The target was a bacterial methenyltetrahydrofolate cyclohydrolase.

Target sequence: MIDVEVHNISQAEVVEKVKKLNKTKEVHGIIVQLPLEDGSQTEEILNTITPDKDVDGLGANASFDPATPTAINWLLAGYNVDINLKKIAIIGNGRLVGKPLYDMWVKAGLDVSMVERGDDLQASLRDKDLIIAATGQPGVIKSECIPIGSTVVDAGVASDSGETLGDVDKAVYERDDLTITPRIGGVGPLTVAALFDNVIRSARP

Starting minibinder: MELMAIELEELKEFMRRLWDEAEEEAEEEGRIKFVVFTEGPEDVKETFEALKRVFENADEIDEDYLEEVVEFFRRRFFS

The predicted pose of the binder on its target:
Amino acid sequence: MIDVEVHNISQAEVVEKVKKLNKTKEVHGIIVQLPLEDGSQTEEILNTITPDKDVDGLGANASFDPATPTAINWLLAGYNVDINLKKIAIIGNGRLVGKPLYDMWVKAGLDVSMVERGDDLQASLRDKDLIIAATGQPGVIKSECIPIGSTVVDAGVASDSGETLGDVDKAVYERDDLTITPRIGGVGPLTVAALFDNVIRSARP
Amino acid sequence: MELMAIELEELKEFMRRLWDEAEEEAEEEGRIKFVVFTEGPEDVKETFEALKRVFENADEIDEDYLEEVVEFFRRRFFS
Repeated sequence: MIDVEVHNISQAEVVEKVKKLNKTKEVHGIIVQLPLEDGSQTEEILNTITPDKDVDGLGANASFDPATPTAINWLLAGYNVDINLKKIAIIGNGRLVGKPLYDMWVKAGLDVSMVERGDDLQASLRDKDLIIAATGQPGVIKSECIPIGSTVVDAGVASDSGETLGDVDKAVYERDDLTITPRIGGVGPLTVAALFDNVIRSARP
Repeated sequence: MELMAIELEELKEFMRRLWDEAEEEAEEEGRIKFVVFTEGPEDVKETFEALKRVFENADEIDEDYLEEVVEFFRRRFFS
């Protein structure tokens, strides 16, 4: 049985309360929901969570990987994509997806490049065969930027005017040459499972 | 074109396997507790209650409900 307590408190109270819960045996996991009102304190506050209870995986020494990077690894493995053989581009350097996935894959010795918003997307992706879209900006990755035969993982998400949108433009789905996540039913469901797995594992001694 | 999709029944099976592992490894009370701190209003509480229902009752999830939960979860990471 999983118990969830949600505490709606001011940012000023968070550090002291987290320190108390770090020492509370009955509490296995702690999440501080981002964004914070004062973003300049984000690293300090996240790093207050003891590594073994950092189920969001956002502290510098967290014992767990963040949910969406984990889900992306699981999805690729489940579809037998051997990432060791890929020239990988991660588009977007955000705290929750792009940055931690990049760090994870660099540490693993993979051929991975970070592509940021100001970069020439078509030039940056030309020689890549695995593309991870993690910008959080609907439809910004256009069909002409994606090399023929690419594997594409869209980890972006937005809801705008009641429509669910990914980072990959809708026109991309008209192509026949890609291996690609759908807009719905791709990374998202596995992200839910990955957070659950972190929470379960936080209860291990 | 090849879609790398996760089917609802596959997700349910996977979540059930994760839950069975938790029951084998859980402490003597068989309880897992985590705490969420937020400055945000409300629908944060509803979001985490929805995630709890997915965690504990995967067999009861239909496609429409899962899409709502996933959308709330995704907005958490990119909003």

None of these binders was made or tested, so every structure and binding effect here is a prediction.

We began with isoleucine in place of the binder's Phe34, serine in place of Glu39 and glutamine in place of Arg74. On the target, Phe34 had touched Ile2, Val4 and Ile31, Glu39 had hydrogen-bonded to Gln11, and Arg74 to Arg183. Think of this variant as neutral for predicted binding. Isoleucine kept the strand's backbone bonds, which may have mattered more than the two lost side-chain bonds. The starting design remained the current lead.

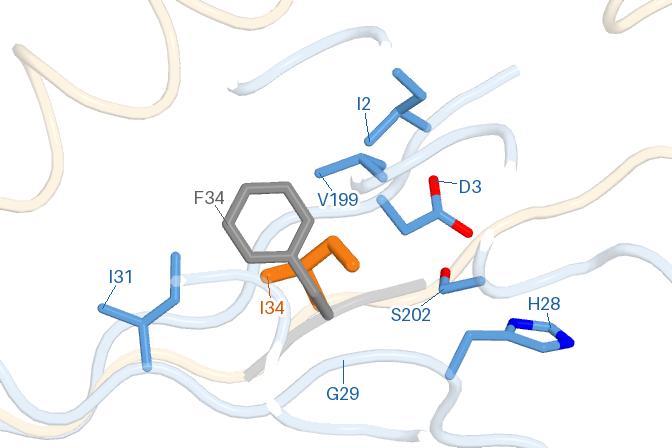
Isoleucine in place of Phe34 near the target's Ile31 and Val199, with the old side chain gray, the new orange and target residues blue. In every panel, a dashed line is a polar contact in that particular model; only those that persist from model to model count as bonds in the text.

Next came tyrosine in place of Leu18, methionine in place of Phe55 and arginine in place of Glu71. These helical residues had met the target's Phe196, except Glu71, which grazed Val157. The variant is worth a look because it severely impaired predicted binding. No reliable complex emerged; perhaps tyrosine crowded a greasy patch.

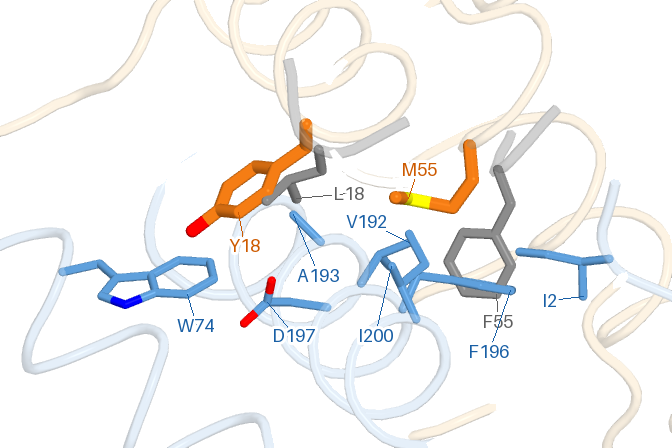
Tyrosine in place of Leu18 and methionine in place of Phe55, near the target's Phe196.

Binder Ile32 lay against the target's Ile2 and Val199, and Phe78 against its Val97 and Ala134. When we introduced histidine in place of Ile32 and tyrosine in place of Phe78, we saw much looser predicted binding. The placement became uncertain, possibly because both mutations brought polar groups to nonpolar surfaces.

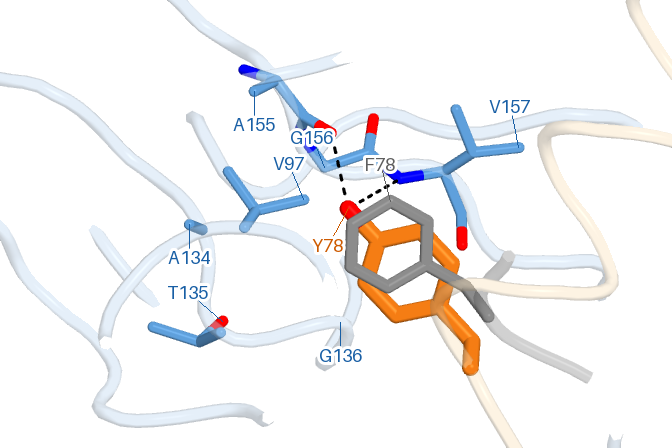
Tyrosine in place of Phe78, near the target's Val97 and Ala134.

We then examined proline in place of Glu39, in the loop beside the target's Gln11, and isoleucine in place of Val70, which touched its Pro189. The result was a large predicted loss, with no dependable binding geometry. Since serine had been tolerated at 39, proline's rigidity or isoleucine's bulk seemed likelier causes than losing glutamate.

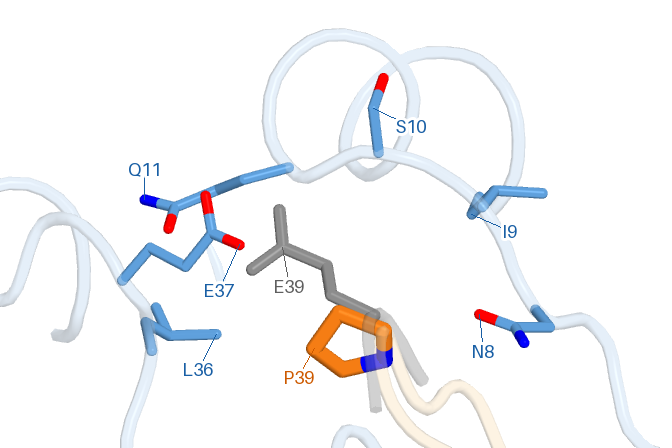
Proline in place of Glu39, near the target's Ser10 and Gln11.

Another variant had threonine in place of Ile32 and arginine in place of Lys33, a strand residue salt-bridged to the target's Glu5. Think of it as a steep downgrade in predicted binding. The complex could not be modelled convincingly. Arginine kept the charge, so suspicion fell, without proof, on the polar threonine.

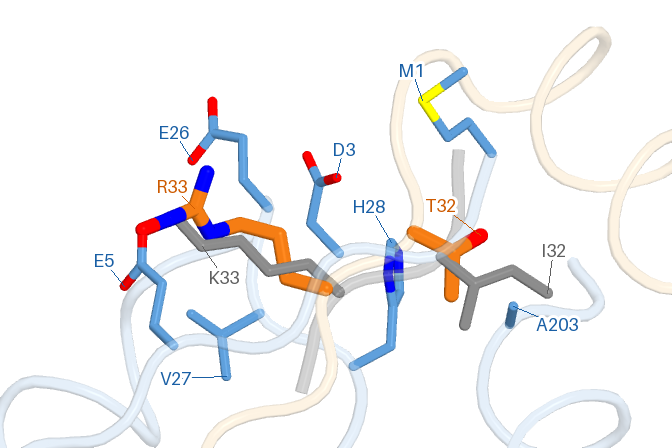
Threonine in place of Ile32 and arginine in place of Lys33, near the target's Asp3, Glu5 and His28.

We tried lysine in place of Met1, glutamate in place of Lys52 and leucine in place of Phe55. On the target, these had touched Tyr173 and Ile180, Val4, and Ile2, Leu195 and Phe196, respectively. This variant is worth a look because it weakened predicted binding. Lysine left Tyr173 and Ile180, and leucine reached only Phe196. A new hydrogen bond from Glu52 apparently could not offset the lost packing.

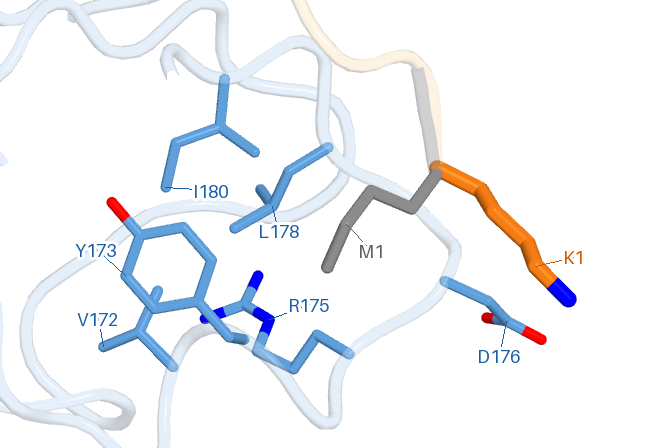
Lysine in place of Met1, near the target's Tyr173, Asp176 and Ile180.

The binder's Ala22, Val36 and Phe77 rested on the target's Ile200, Ile31 and Leu96, respectively. With glutamine in place of Ala22, aspartate in place of Val36 and alanine in place of Phe77, we saw far looser predicted binding. No trustworthy arrangement was found. Burying a charge at 36 could have been costly, as could removing the ring at 77.

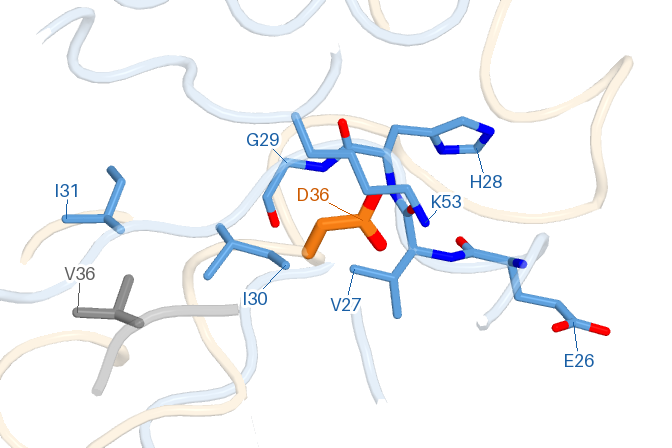
Aspartate in place of Val36, with the variant overlaid on the earlier pose, near the target's Gly29 and Ile31.

We examined isoleucine in place of Arg31, a loop residue salt-bridged to the target's Asp3, and asparagine in place of Glu56, which only brushed its Ile2. The result was a large predicted gain, and this became the current lead. Ile31 made little contact, but Asn56 nestled against the target's Met1 and Ile2 and hydrogen-bonded to the latter's backbone. A neutral amide may have suited that exposed strand end, though neither mutation was tried alone.

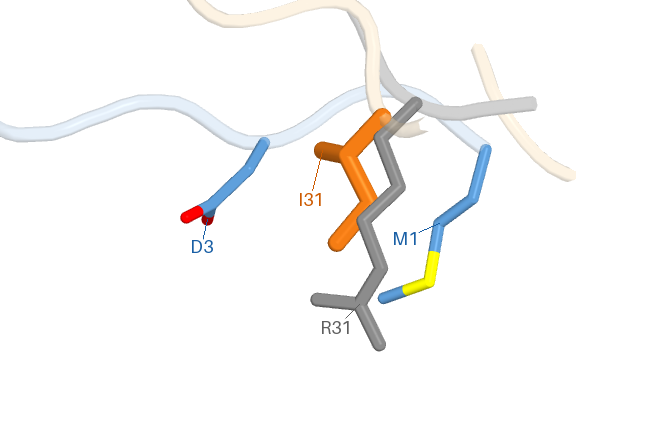
Isoleucine in place of Arg31, near the target's Met1 and Asp3.

Into that design went asparagine in place of Trp19, lysine in place of Ile32 and serine in place of Phe78. On the target, Trp19 had covered Phe196 and Ile200, Ile32 had touched Val199, and Phe78 Ala134. Think of this as a major downgrade in predicted binding. Asn19 and Ser78 scarcely reached the target, and Lys32 kept its backbone bonds but left Val199. Lost hydrophobic burial was the likely cause.

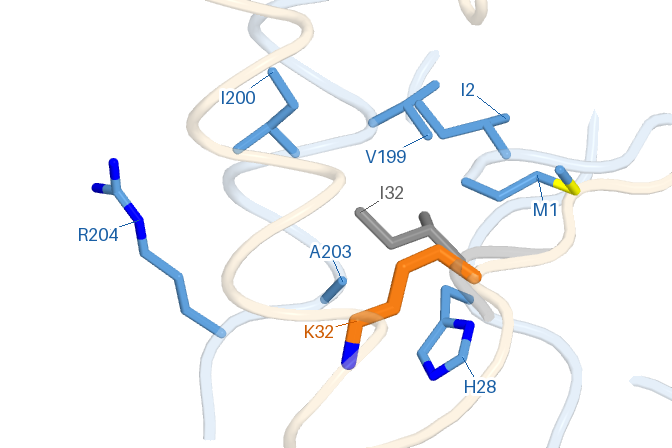
Lysine in place of Ile32, near the target's His28, Val199 and Ala203.

Then came alanine in place of Glu2, tyrosine in place of Leu11 and methionine in place of Glu25. Glu2 had paired with the target's backbone at Leu178 and Ile180, Leu11 had touched Pro189, and Glu25 had grazed Arg204. The variant is worth a look because it improved predicted binding, becoming the current lead. Ala2 kept the pairing, Tyr11 added a hydrogen bond to Pro189's backbone, and Met25 settled against the target's Ala203 and Arg204. Either addition could have helped.

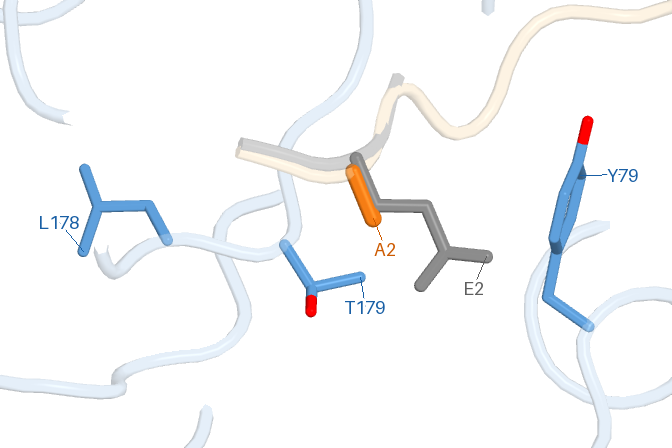
Alanine in place of Glu2, near the target's Leu178 and Thr179.

We introduced glycine in place of Met1, leucine in place of Met4 and aspartate in place of Phe37. On the target, Met1 had touched Tyr173, Met4 Leu76 and Thr151, and Phe37 a cluster including Val18, Leu21 and Ile30. We saw much looser predicted binding. All those contacts disappeared, and a charged aspartate was probably a poor match for that oily cluster.

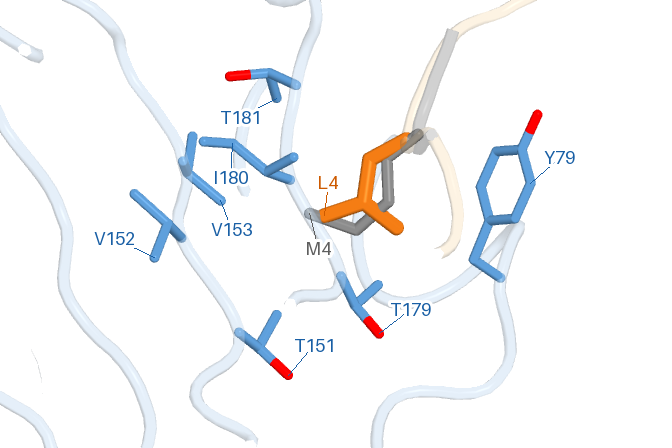
Leucine in place of Met4, near the target's Tyr79, Thr151 and Ile180.

Next we examined glutamate in place of Ala2, beside the target's Thr179, leucine in place of Met4, beside its Thr151, and leucine in place of Lys33, the partner of its Glu5. The result was a heavy predicted loss. Glu2 kept the same contacts, while Leu4 again missed Thr151. Leu33 lost the salt bridge and took over contacts of the binder's Phe34, suggesting that the strand had slipped out of register.

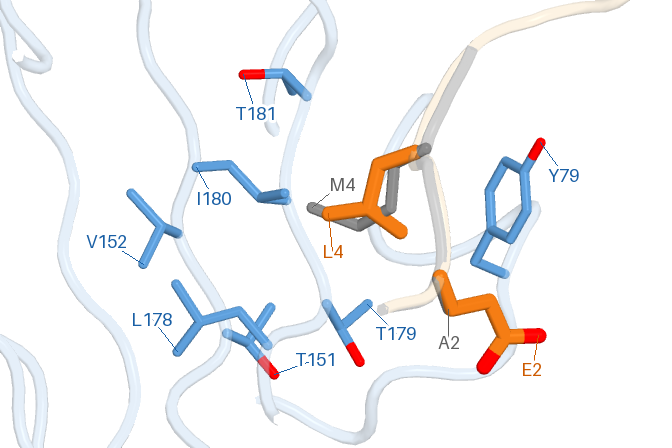
Leucine in place of Met4 and glutamate in place of Ala2, near the target's Tyr79 and Thr179.

Another variant carried threonine in place of Ile32, tyrosine in place of Phe37 and leucine in place of Lys52. Their predecessors had met the target's Val199, its Val18 cluster and its Asp3, respectively. Think of this as a sharp downgrade in predicted binding. Leu52 traded a salt bridge for packing, Thr32 nearly lost contact, and Tyr37 switched backbone partners. Added hydroxyls may have displaced the strand.

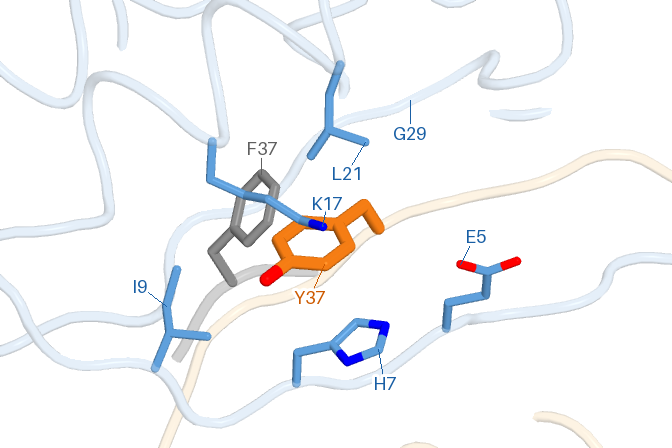
Tyrosine in place of Phe37, with the old binder overlaid on the new pose, near the target's His7, Lys17 and Leu21.

We tried serine in place of Ile6, which lay on the target's Pro189 and Leu190, and isoleucine in place of Leu18, which met its Ala193 and Phe196. This pair is worth a look because it greatly impaired predicted binding. Ser6 held no lasting contact, and Ile18 missed Phe196. Binder Met1 also lost packing, so the N-terminal segment may have loosened.

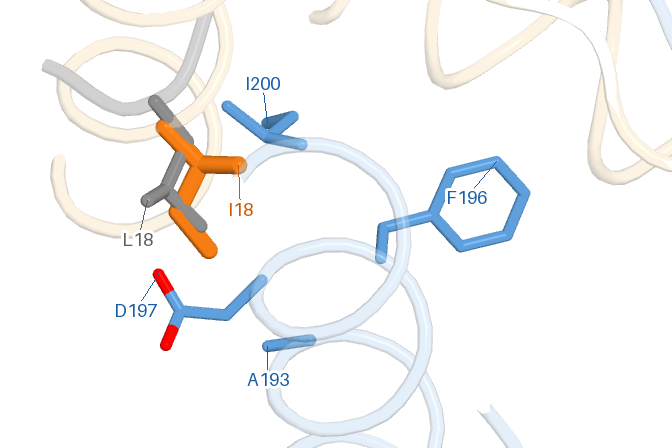
Isoleucine in place of Leu18, near the target's Ala193, Phe196 and Ile200.

On the target, the binder's Met25 touched Ala203, Glu67 formed a salt bridge with Arg183, and Phe73 sat among Thr68, Val157 and Thr191. With tyrosine in place of Met25, tryptophan in place of Glu67 and tryptophan in place of Phe73, we saw looser predicted binding. Tyr25 shifted toward the target's Pro205, the bridge vanished, and Trp73 touched only Leu195. The larger rings probably did not fit the original sites.

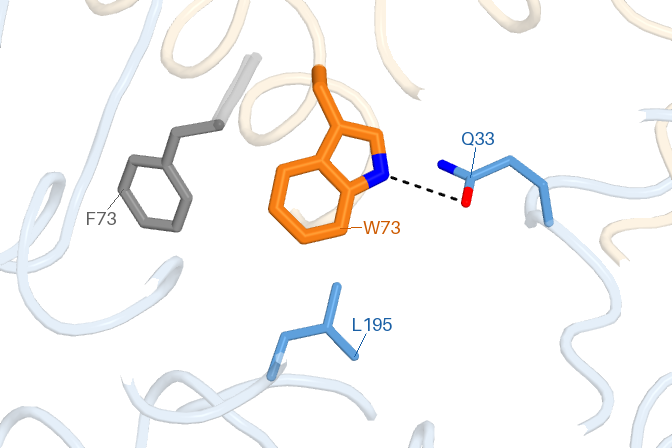
Tryptophan in place of Phe73, with the old binder overlaid on the new pose, near the target's Gln33 and Leu195.

The best design overall, predicted to bind far better than the start, carried Ala2, Tyr11, Met25, Ile31 and Asn56.

Final sequence: MALMAIELEEYKEFMRRLWDEAEEMAEEEGIIKFVVFTEGPEDVKETFEALKRVFNNADEIDEDYLEEVVEFFRRRFFS

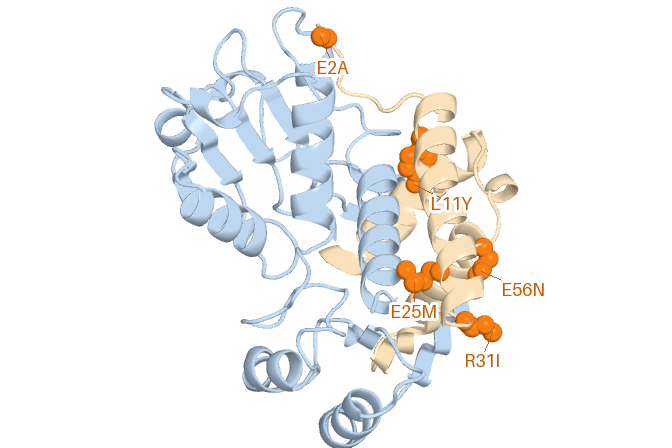
The final complex, with the target pale blue, the binder pale orange and side chains differing from the start as orange spheres.

So what did this target want? Mutations came in groups, leaving individual assignments tentative. The predictions favored a binder strand, residues 32 to 38, paired with target strands on both sides, with hydrophobic Ile32, Val36 and Phe37, and Lys33 facing the target's Glu5. They favored Met1, Met4 and Ile6 anchoring the binder's N-terminus, Leu18, Trp19 and Phe55 around the target's Phe196, and phenylalanines at binder positions 73, 77 and 78. Gains came at the margins, with a neutral amide at 56, a hydrogen-bonding ring at 11 and a flexible nonpolar chain at 25. The predictions argued against polar groups at the hydrophobic anchors, larger rings in occupied pockets, and assuming that a similar-sized side chain would fit equally well.